Sequence changes in an antibody Fv modelled against the cold shock-like protein CspA

The target was the cold shock-like protein CspA, a small β-barrel protein of a family known for binding single-stranded nucleic acids. The sequence used may be one domain of it.

Target sequence: MNGTVKWFNKKKGYGFIEPEDGGKDVFVHITAVEKSGLGILNEGQKITFSTETKDGKTSACDLKPI

The predicted site combined exposed aromatic residues with many lysines. Lys6, Trp7, Asn9, Tyr14, Phe16, Phe27 and Lys57 lay in strands; Lys11, Lys12, Lys24, Asp25 and Glu43 lay in loops. Every structure and binding outcome described here was computed, and none was measured.

The binder was an antibody Fv, numbered sequentially along each chain.

Starting design: VH: QVQLQESGPGLVKPSETLSLTCTVSGGSIEDSRLIWGWIRQPPGKGLEWIGSILYLGITFYNPSLKSRVTISVDTSKNQFSLKMNSMTAADTAVYYCARTDVEWLRRKENENSDVFAYWGQGTLVTVSS VL: QSALTQPPSVSGAPGQRVAISCTGSSAIISNLDGVHWYQQLPRTAPKLLIYGNNKRPSGVPDRFSGSQSGTSASLVITGLQPEDEADYFCQSEDDDDNTIVFGTGTKVTVL

Folding the sequences together gives this model.
């Protein structure tokens, strides 16, 4: 999926991605950012990502810059 | 223009569960930039943060209360709620719902902490036999 | 256990200056977090007075000012007025676990 980082708070270690398809914002945790080989996310950054669902909560994973 | 209104019982028996709802008007709860909080104040005492929620269901809790607190959101009703189990006399307090300012999304130093810009009127909850 | 300590009370005559301290650990008051201040008039909800150490929301008079240095923050009221008689709370959060922490509160009395 393609999207744009809506915001990411480095201190709190999470943020949200706005999907390009107009779906609901997707939560992203800093651990997923680190597992993807990225240090941080920046507001407005274009990114590809997958989603995973655990306990009914969807989050971003497999992040790649565009 | 946004308004928050607490609702729920004013009297709870010891060991029972408190259930409160905050109804949001003049704005939508469906904004990932906003954090919705519950704060309480025992009579004549200070403020204690209970916990916060993002509308997609991500929660943050005060560690001292986490074992007995659940905060949830109902986007279809534009509401968020507090459940607190095992109430005791020490839990008698005014309970407030609150919302952060959209500017909390700034990533500048000294602006990372949540700021509660909007508060409900508060509701007194008394725990007695 | 996180704490933000404030003096229990301060007082001043109308027109005078009062200052309220807010002191915590380096995990709670740091250059990563802003200290916020709330005014609570009797039997009312808290009202945001200062955010991000030193910023005033619209409608807050410029006689209210805030600062932070080291592990301490301060709220200053100049030109003290009778309507300033209230409780004042600082707020920040713990850097280690993001727990939101309110100060112990200060009652301002106008003599």

In its model, VH Leu54 and Leu56 (CDR-H2) lay against the target's Phe16, VH Trp104 and Leu105 (CDR-H3) against Trp7, and acidic residues of both chains met Lys11 and Lys12. Each step below was compared with the incumbent, the best design up to that point.

1. The first step joined two VH mutations, leucine 56 to isoleucine (CDR-H2) and aspartate 114 to glutamate (CDR-H3). The variant was a far better predicted binder and became the incumbent. Leu56 had touched only the target's Phe16, whereas Ile56 reached Phe16 and Phe27; Glu114 kept the salt bridge with Lys12. The wider apolar contact may have helped, though the two mutations were not separated.

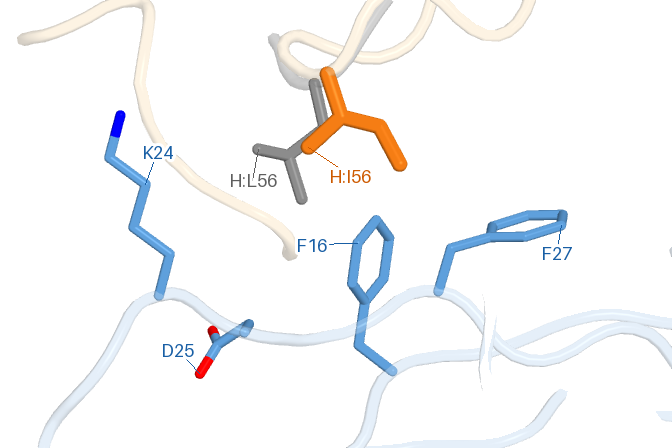
VH leucine 56 to isoleucine near the target's Phe16, Lys24, Asp25 and Phe27, with the old side chain in gray, the new one in orange and target residues in blue. In every panel, a dashed line is a polar contact in that particular model; the discussion ignores those that don't recur across predictions.

2. Three VH mutations followed: arginine 33 to serine (CDR-H1), isoleucine 58 to valine (CDR-H2) and asparagine 112 to aspartate (CDR-H3). Together they were expected to enhance affinity, and were carried forward. Arg33 had sat beside the target's Lys6, which has the same charge; Ser33 hydrogen-bonded to it instead. Val58 kept Phe27 but lost Lys57, and residue 112 remained marginal. Relief of charge repulsion is a plausible contributor.

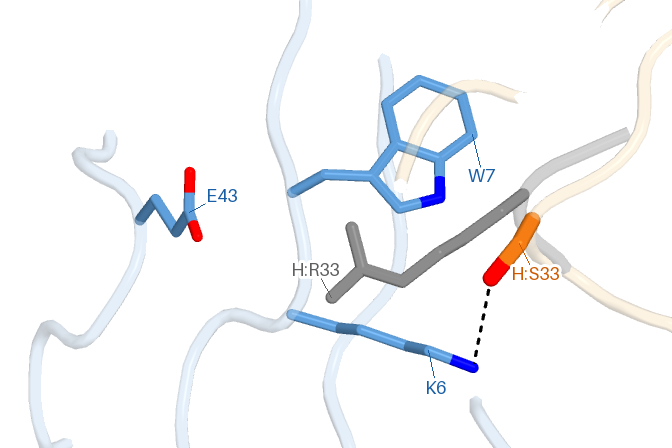
VH arginine 33 to serine, with the target's Lys6, Trp7 and Glu43.

3. VH isoleucine 35 to phenylalanine (CDR-H1) and arginine 106 to isoleucine (CDR-H3) were tested together. By the model, this variant was far less likely to bind, and the incumbent stood. Arg106 had formed a salt bridge with the target's Glu43, and Ile106 made no steady contact. Phe35 gained Trp7, but VH Val102 lost it. The missing charge pair probably contributed, without excluding a cost from Phe35.

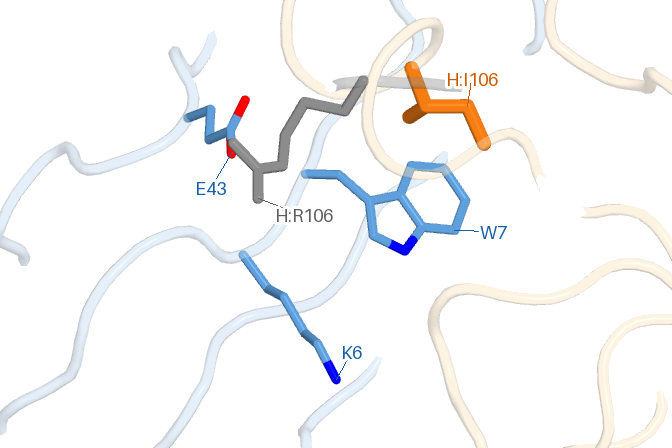
VH arginine 106 to isoleucine, with the target's Lys6, Trp7 and Glu43.

4. Next came VH glycine 57 to arginine (CDR-H2) with aspartate 112 to serine (CDR-H3). The pair gave a poorer predicted binder and was dropped. The backbone hydrogen bond from residue 57 to the target's Lys57 survived, and the Arg57 side chain added one to the backbone of Gly56. Ser112 touched Lys11. These contacts do not explain the loss, although placing arginine near a lysine may have been unfavorable.

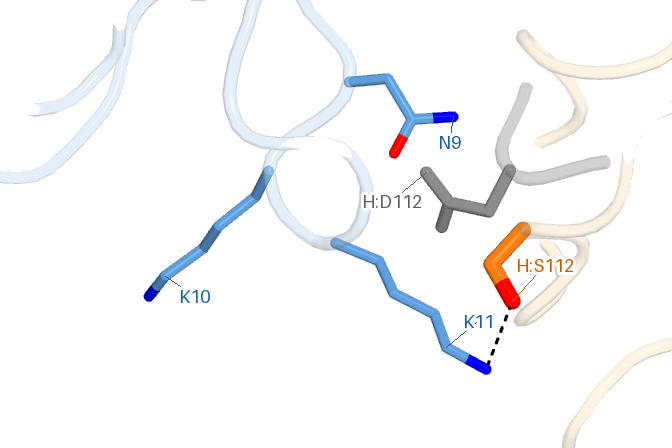
VH aspartate 112 to serine, with the target's Asn9, Lys10 and Lys11.

5. Three VH mutations were combined: serine 32 to lysine (CDR-H1), isoleucine 56 to arginine (CDR-H2) and valine 102 to phenylalanine (CDR-H3). Affinity was expected to fall greatly, and the incumbent was kept. Ser32 had hydrogen-bonded to the target's Lys6 and Asp25, Ile56 had covered Phe16 and Phe27, and Val102 had met Trp7. The variant's pose was too uncertain to read new contacts. Two added positive charges at a lysine-rich site are a likely handicap.

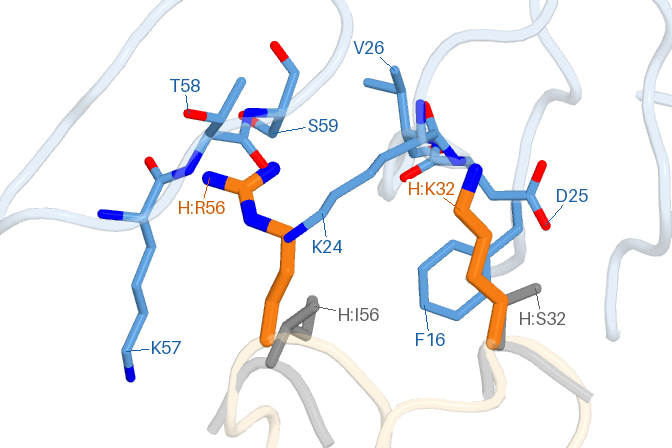
VH serine 32 to lysine and isoleucine 56 to arginine, the variant laid onto the earlier design's pose, with the target's Phe16, Lys24, Asp25, Val26, Lys57, Thr58 and Ser59.

6. VH glutamate 30 to leucine and isoleucine 35 to asparagine (both CDR-H1) were joined by isoleucine 56 to leucine (CDR-H2). The result was a far poorer predicted binder, and none was retained. Glu30 had paired with the target's Lys24, an interaction leucine cannot replace; this is one probable reason. Ile35 had made only slight contact with Tyr14, and Ile56 had covered Phe16 and Phe27. No reliable pose showed what replaced them.

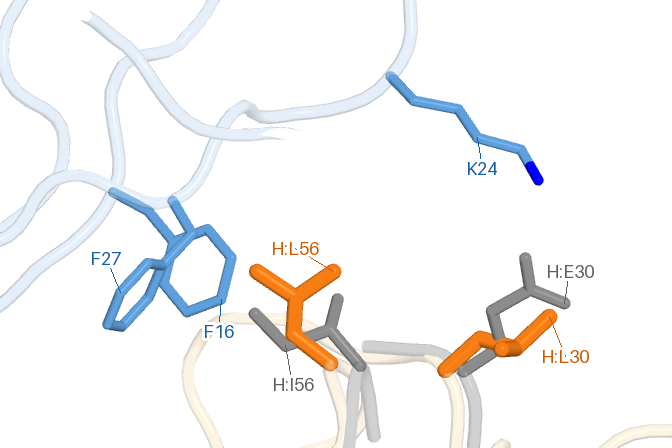
VH isoleucine 56 to leucine and glutamate 30 to leucine, the variant laid onto the earlier design's pose, with the target's Phe16, Lys24 and Phe27.

7. VH aspartate 31 to threonine (CDR-H1) and leucine 54 to glycine (CDR-H2) made binding far less likely, by the model, so the incumbent remained. Leu54 had rested against the target's Tyr14, Phe16 and Phe27; Gly54 held nothing steadily. Thr31 gained contact with Lys57, but in a different overall pose. Loss of the apolar side chain at 54 is the simplest inference.

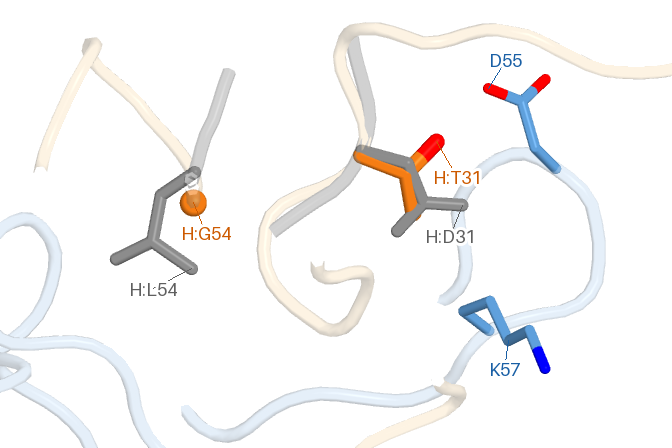
VH leucine 54 to glycine and aspartate 31 to threonine, the old binder laid onto the new pose, with the target's Asp55 and Lys57.

8. VH phenylalanine 60 to aspartate (CDR-H2) was paired with VL aspartate 97 to threonine (CDR-L3). The variant was a better predicted binder and became the incumbent. Phe60 had lain against the target's Tyr14; Asp60 hydrogen-bonded to Tyr14 and formed a salt bridge with Lys12. VL residue 97 had no steady contact before or after. The new charge pair probably helped, even though VL Glu93 lost its own salt bridge with Lys12.

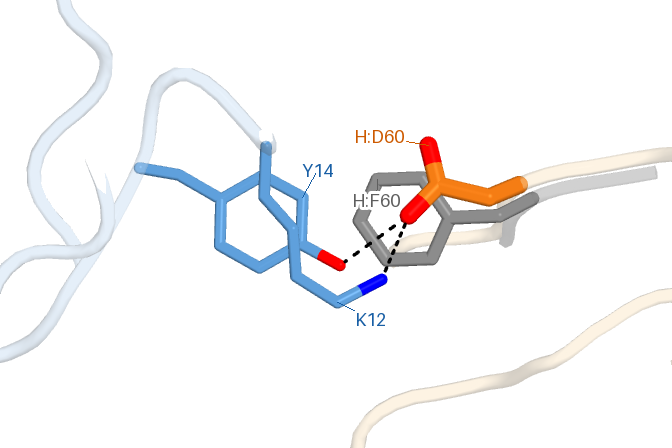
VH phenylalanine 60 to aspartate, with the target's Lys12 and Tyr14.

9. With VH arginine 106 to lysine (CDR-H3) and VL aspartate 33 to asparagine (CDR-L1), predicted affinity was essentially unchanged, and the incumbent was kept. Lys106 preserved the salt bridge with the target's Glu43, as expected from its equal charge. Asn33 gained a hydrogen bond to Lys11, while VL Asn98 lost one to that residue's backbone.

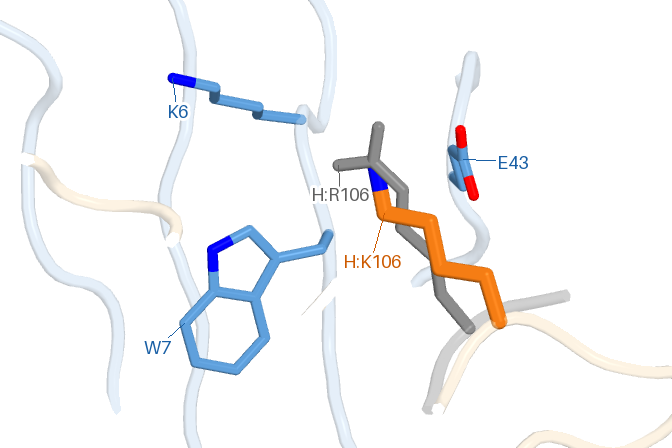
VH arginine 106 to lysine, with the target's Lys6, Trp7 and Glu43.

10. Two CDR-H2 mutations in VH, leucine 54 to tyrosine and isoleucine 56 to glycine, were expected to reduce affinity greatly; neither was carried forward. Leu54 had covered the target's Tyr14, Phe16 and Phe27, and Ile56 the two phenylalanines. The new pose was too uncertain to show what Tyr54 did. Glycine's lack of a side chain at 56 probably cost apolar contact.

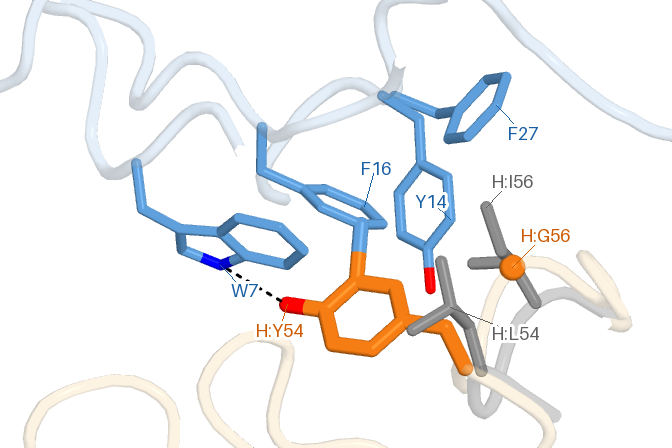
VH leucine 54 to tyrosine and isoleucine 56 to glycine, with the target's Trp7, Tyr14, Phe16 and Phe27.

11. VH leucine 54 to phenylalanine (CDR-H2) and leucine 105 to glutamine (CDR-H3) yielded a far poorer predicted binder, leaving the incumbent in place. Phe54 exchanged the target's Phe27 for Trp7 while keeping Tyr14 and Phe16. Residue 105 made only marginal contact either way, and VL Glu93 no longer lay against Lys11. The larger ring may have fitted less well, but the contacts do not account for so large a drop.

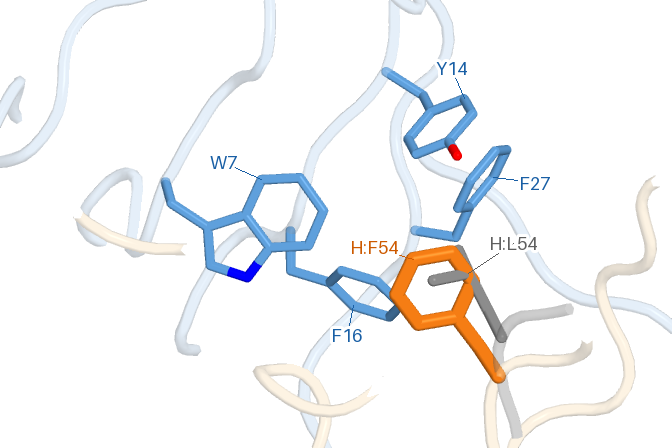
VH leucine 54 to phenylalanine, with the target's Trp7, Tyr14, Phe16 and Phe27.

12. In CDR-L3 of VL, aspartate 95 to tryptophan and asparagine 98 to aspartate were introduced together. By the model the variant was less likely to bind, and it was rejected. Asp95 had formed a salt bridge with the target's Lys11; Trp95 only lay against it. Asp98 lost the hydrogen bond to the Lys11 backbone and kept slight contact. Losing the charge pair at 95 is a reasonable partial explanation.

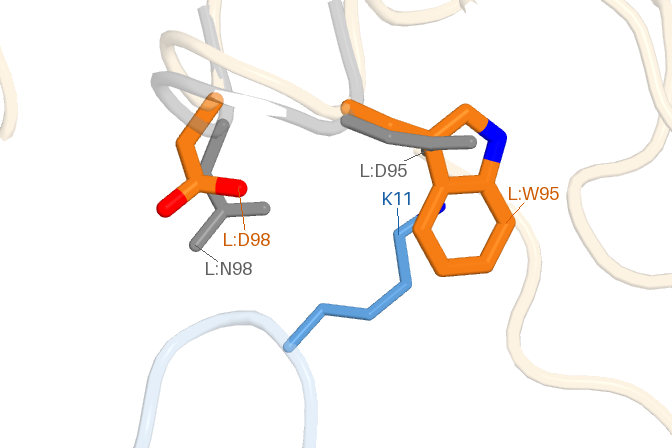
VL asparagine 98 to aspartate and aspartate 95 to tryptophan, with the target's Lys11.

13. VH arginine 106 to lysine (CDR-H3) was tried again, now with VL leucine 32 to aspartate (CDR-L1). No meaningful change in affinity was predicted, and the incumbent stood. Lys106 again held the salt bridge with the target's Glu43. Asp32 only grazed Lys11; VL Asp33 gained a salt bridge with Lys11 as VL Asn98 lost its hydrogen bond there. These exchanges may have offset one another.

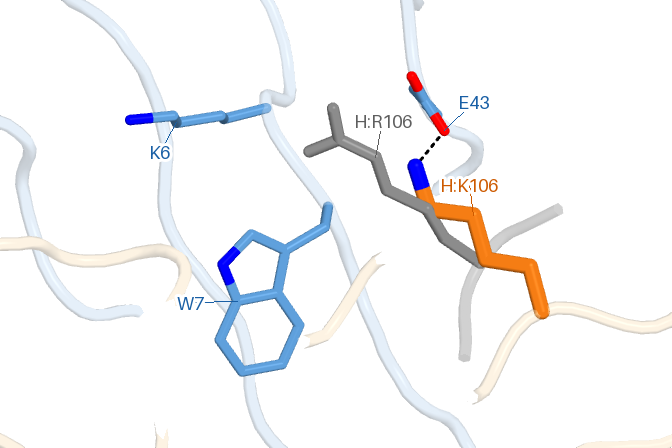
VH arginine 106 to lysine, with the target's Lys6, Trp7 and Glu43.

14. VH serine 32 to tyrosine (CDR-H1) and glutamate 114 to glutamine (CDR-H3) together gave a far poorer predicted binder, and the incumbent was retained. Ser32 had hydrogen-bonded to the target's Lys6 and Asp25, and Glu114 had formed a salt bridge with Lys12. Neutral glutamine cannot supply that charge, a likely part of the loss. The pose was too uncertain to judge Tyr32.

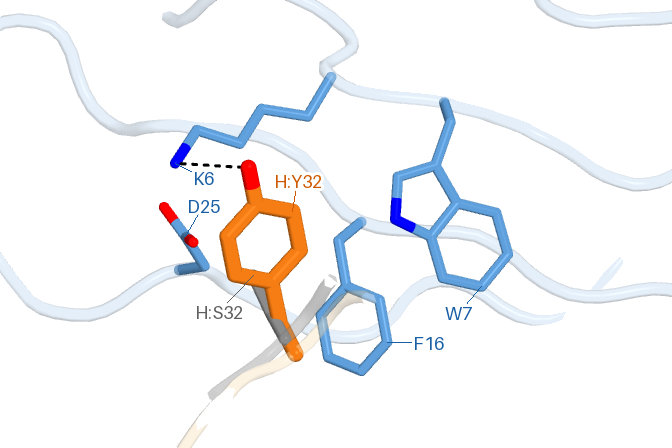
VH serine 32 to tyrosine, with the target's Lys6, Trp7, Phe16 and Asp25.

15. VH glycine 57 to leucine (CDR-H2) and VL asparagine 98 to tyrosine (CDR-L3) were expected to reduce affinity greatly, so neither was kept. Leu57 gained contact with the target's Phe27 and Lys57. Tyr98 lay against Lys11 but lost the hydrogen bond to its backbone, and VL Glu93 stopped touching that lysine. Added contact evidently did not bring a better prediction; bulk at either position may have been poorly tolerated.

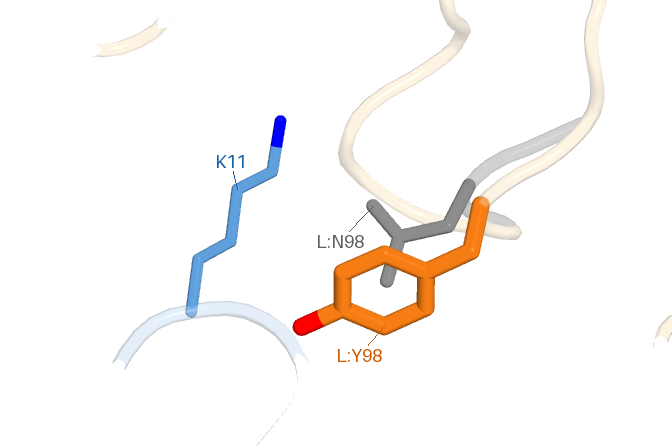
VL asparagine 98 to tyrosine, the old binder laid onto the new pose, with the target's Lys11.

16. VH isoleucine 56 to leucine (CDR-H2) accompanied VL glutamate 93 to aspartate (CDR-L3). This variant was far less likely to bind, by the model, and the incumbent was unchanged. Leu56 kept the target's Phe16 but lost Phe27, while Asp93 preserved the salt bridge with Lys11. The narrower apolar contact at 56 is the more visible difference, though the shorter acid could also have mattered.

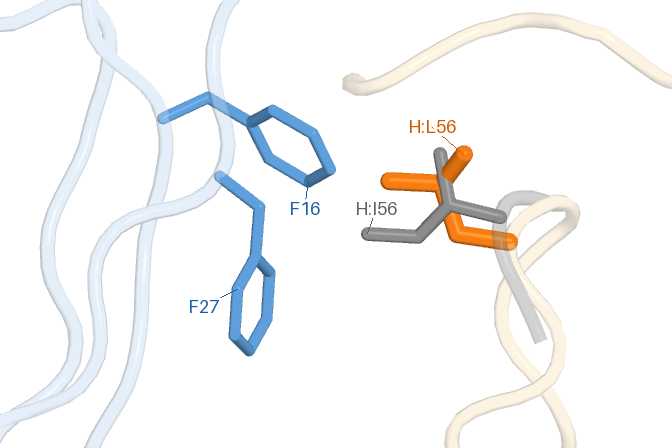
VH isoleucine 56 to leucine, with the target's Phe16 and Phe27.

The overall best was therefore the variant from step 8, which was a far better predicted binder than the starting design.

Final design: VH: QVQLQESGPGLVKPSETLSLTCTVSGGSIEDSSLIWGWIRQPPGKGLEWIGSILYIGVTDYNPSLKSRVTISVDTSKNQFSLKMNSMTAADTAVYYCARTDVEWLRRKENEDSEVFAYWGQGTLVTVSS VL: QSALTQPPSVSGAPGQRVAISCTGSSAIISNLDGVHWYQQLPRTAPKLLIYGNNKRPSGVPDRFSGSQSGTSASLVITGLQPEDEADYFCQSEDDDTNTIVFGTGTKVTVL

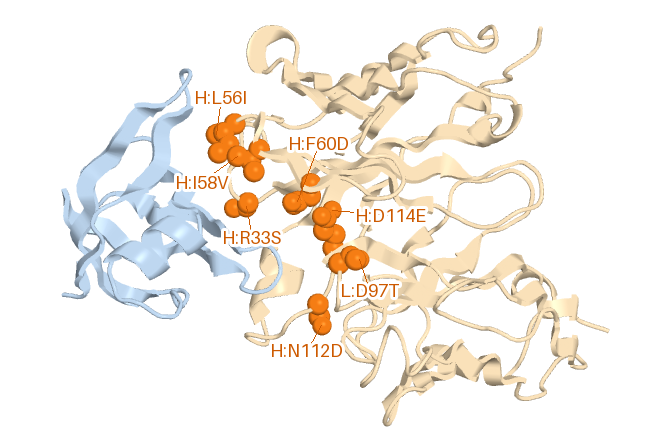
The whole final complex, with the target in pale blue, the binder in pale orange and the side chains that differ from the start as orange spheres.

What this target wants from a binder

The predictions favored an apolar CDR-H2 centre set against the target's aromatic residues. At VH 54, leucine was retained over glycine, tyrosine and phenylalanine; at VH 56, isoleucine was favored over leucine, arginine and glycine. Every one of these comparisons included another mutation, so the preferences are consistent but not isolated.

Around that centre, the lysines favored acidic partners: VH Glu30 for Lys24, VH Asp60 and Glu114 for Lys12, and VL Glu93 and Asp95 for Lys11. The target's Glu43 called for a positive charge at VH 106, where arginine and lysine were predicted to perform about equally.

Small residues suited the tighter positions. VH Ser32 and Ser33 hydrogen-bonded to Lys6, and VH Gly57 was retained over arginine and leucine. VL Asn98 was retained over aspartate and tyrosine, again only in combined tests.

The predictions advise against adding positive charge beside the lysines, removing the acids that pair with them, or trimming or enlarging VH 54. They also caution that new contacts alone do not promise stronger predicted binding.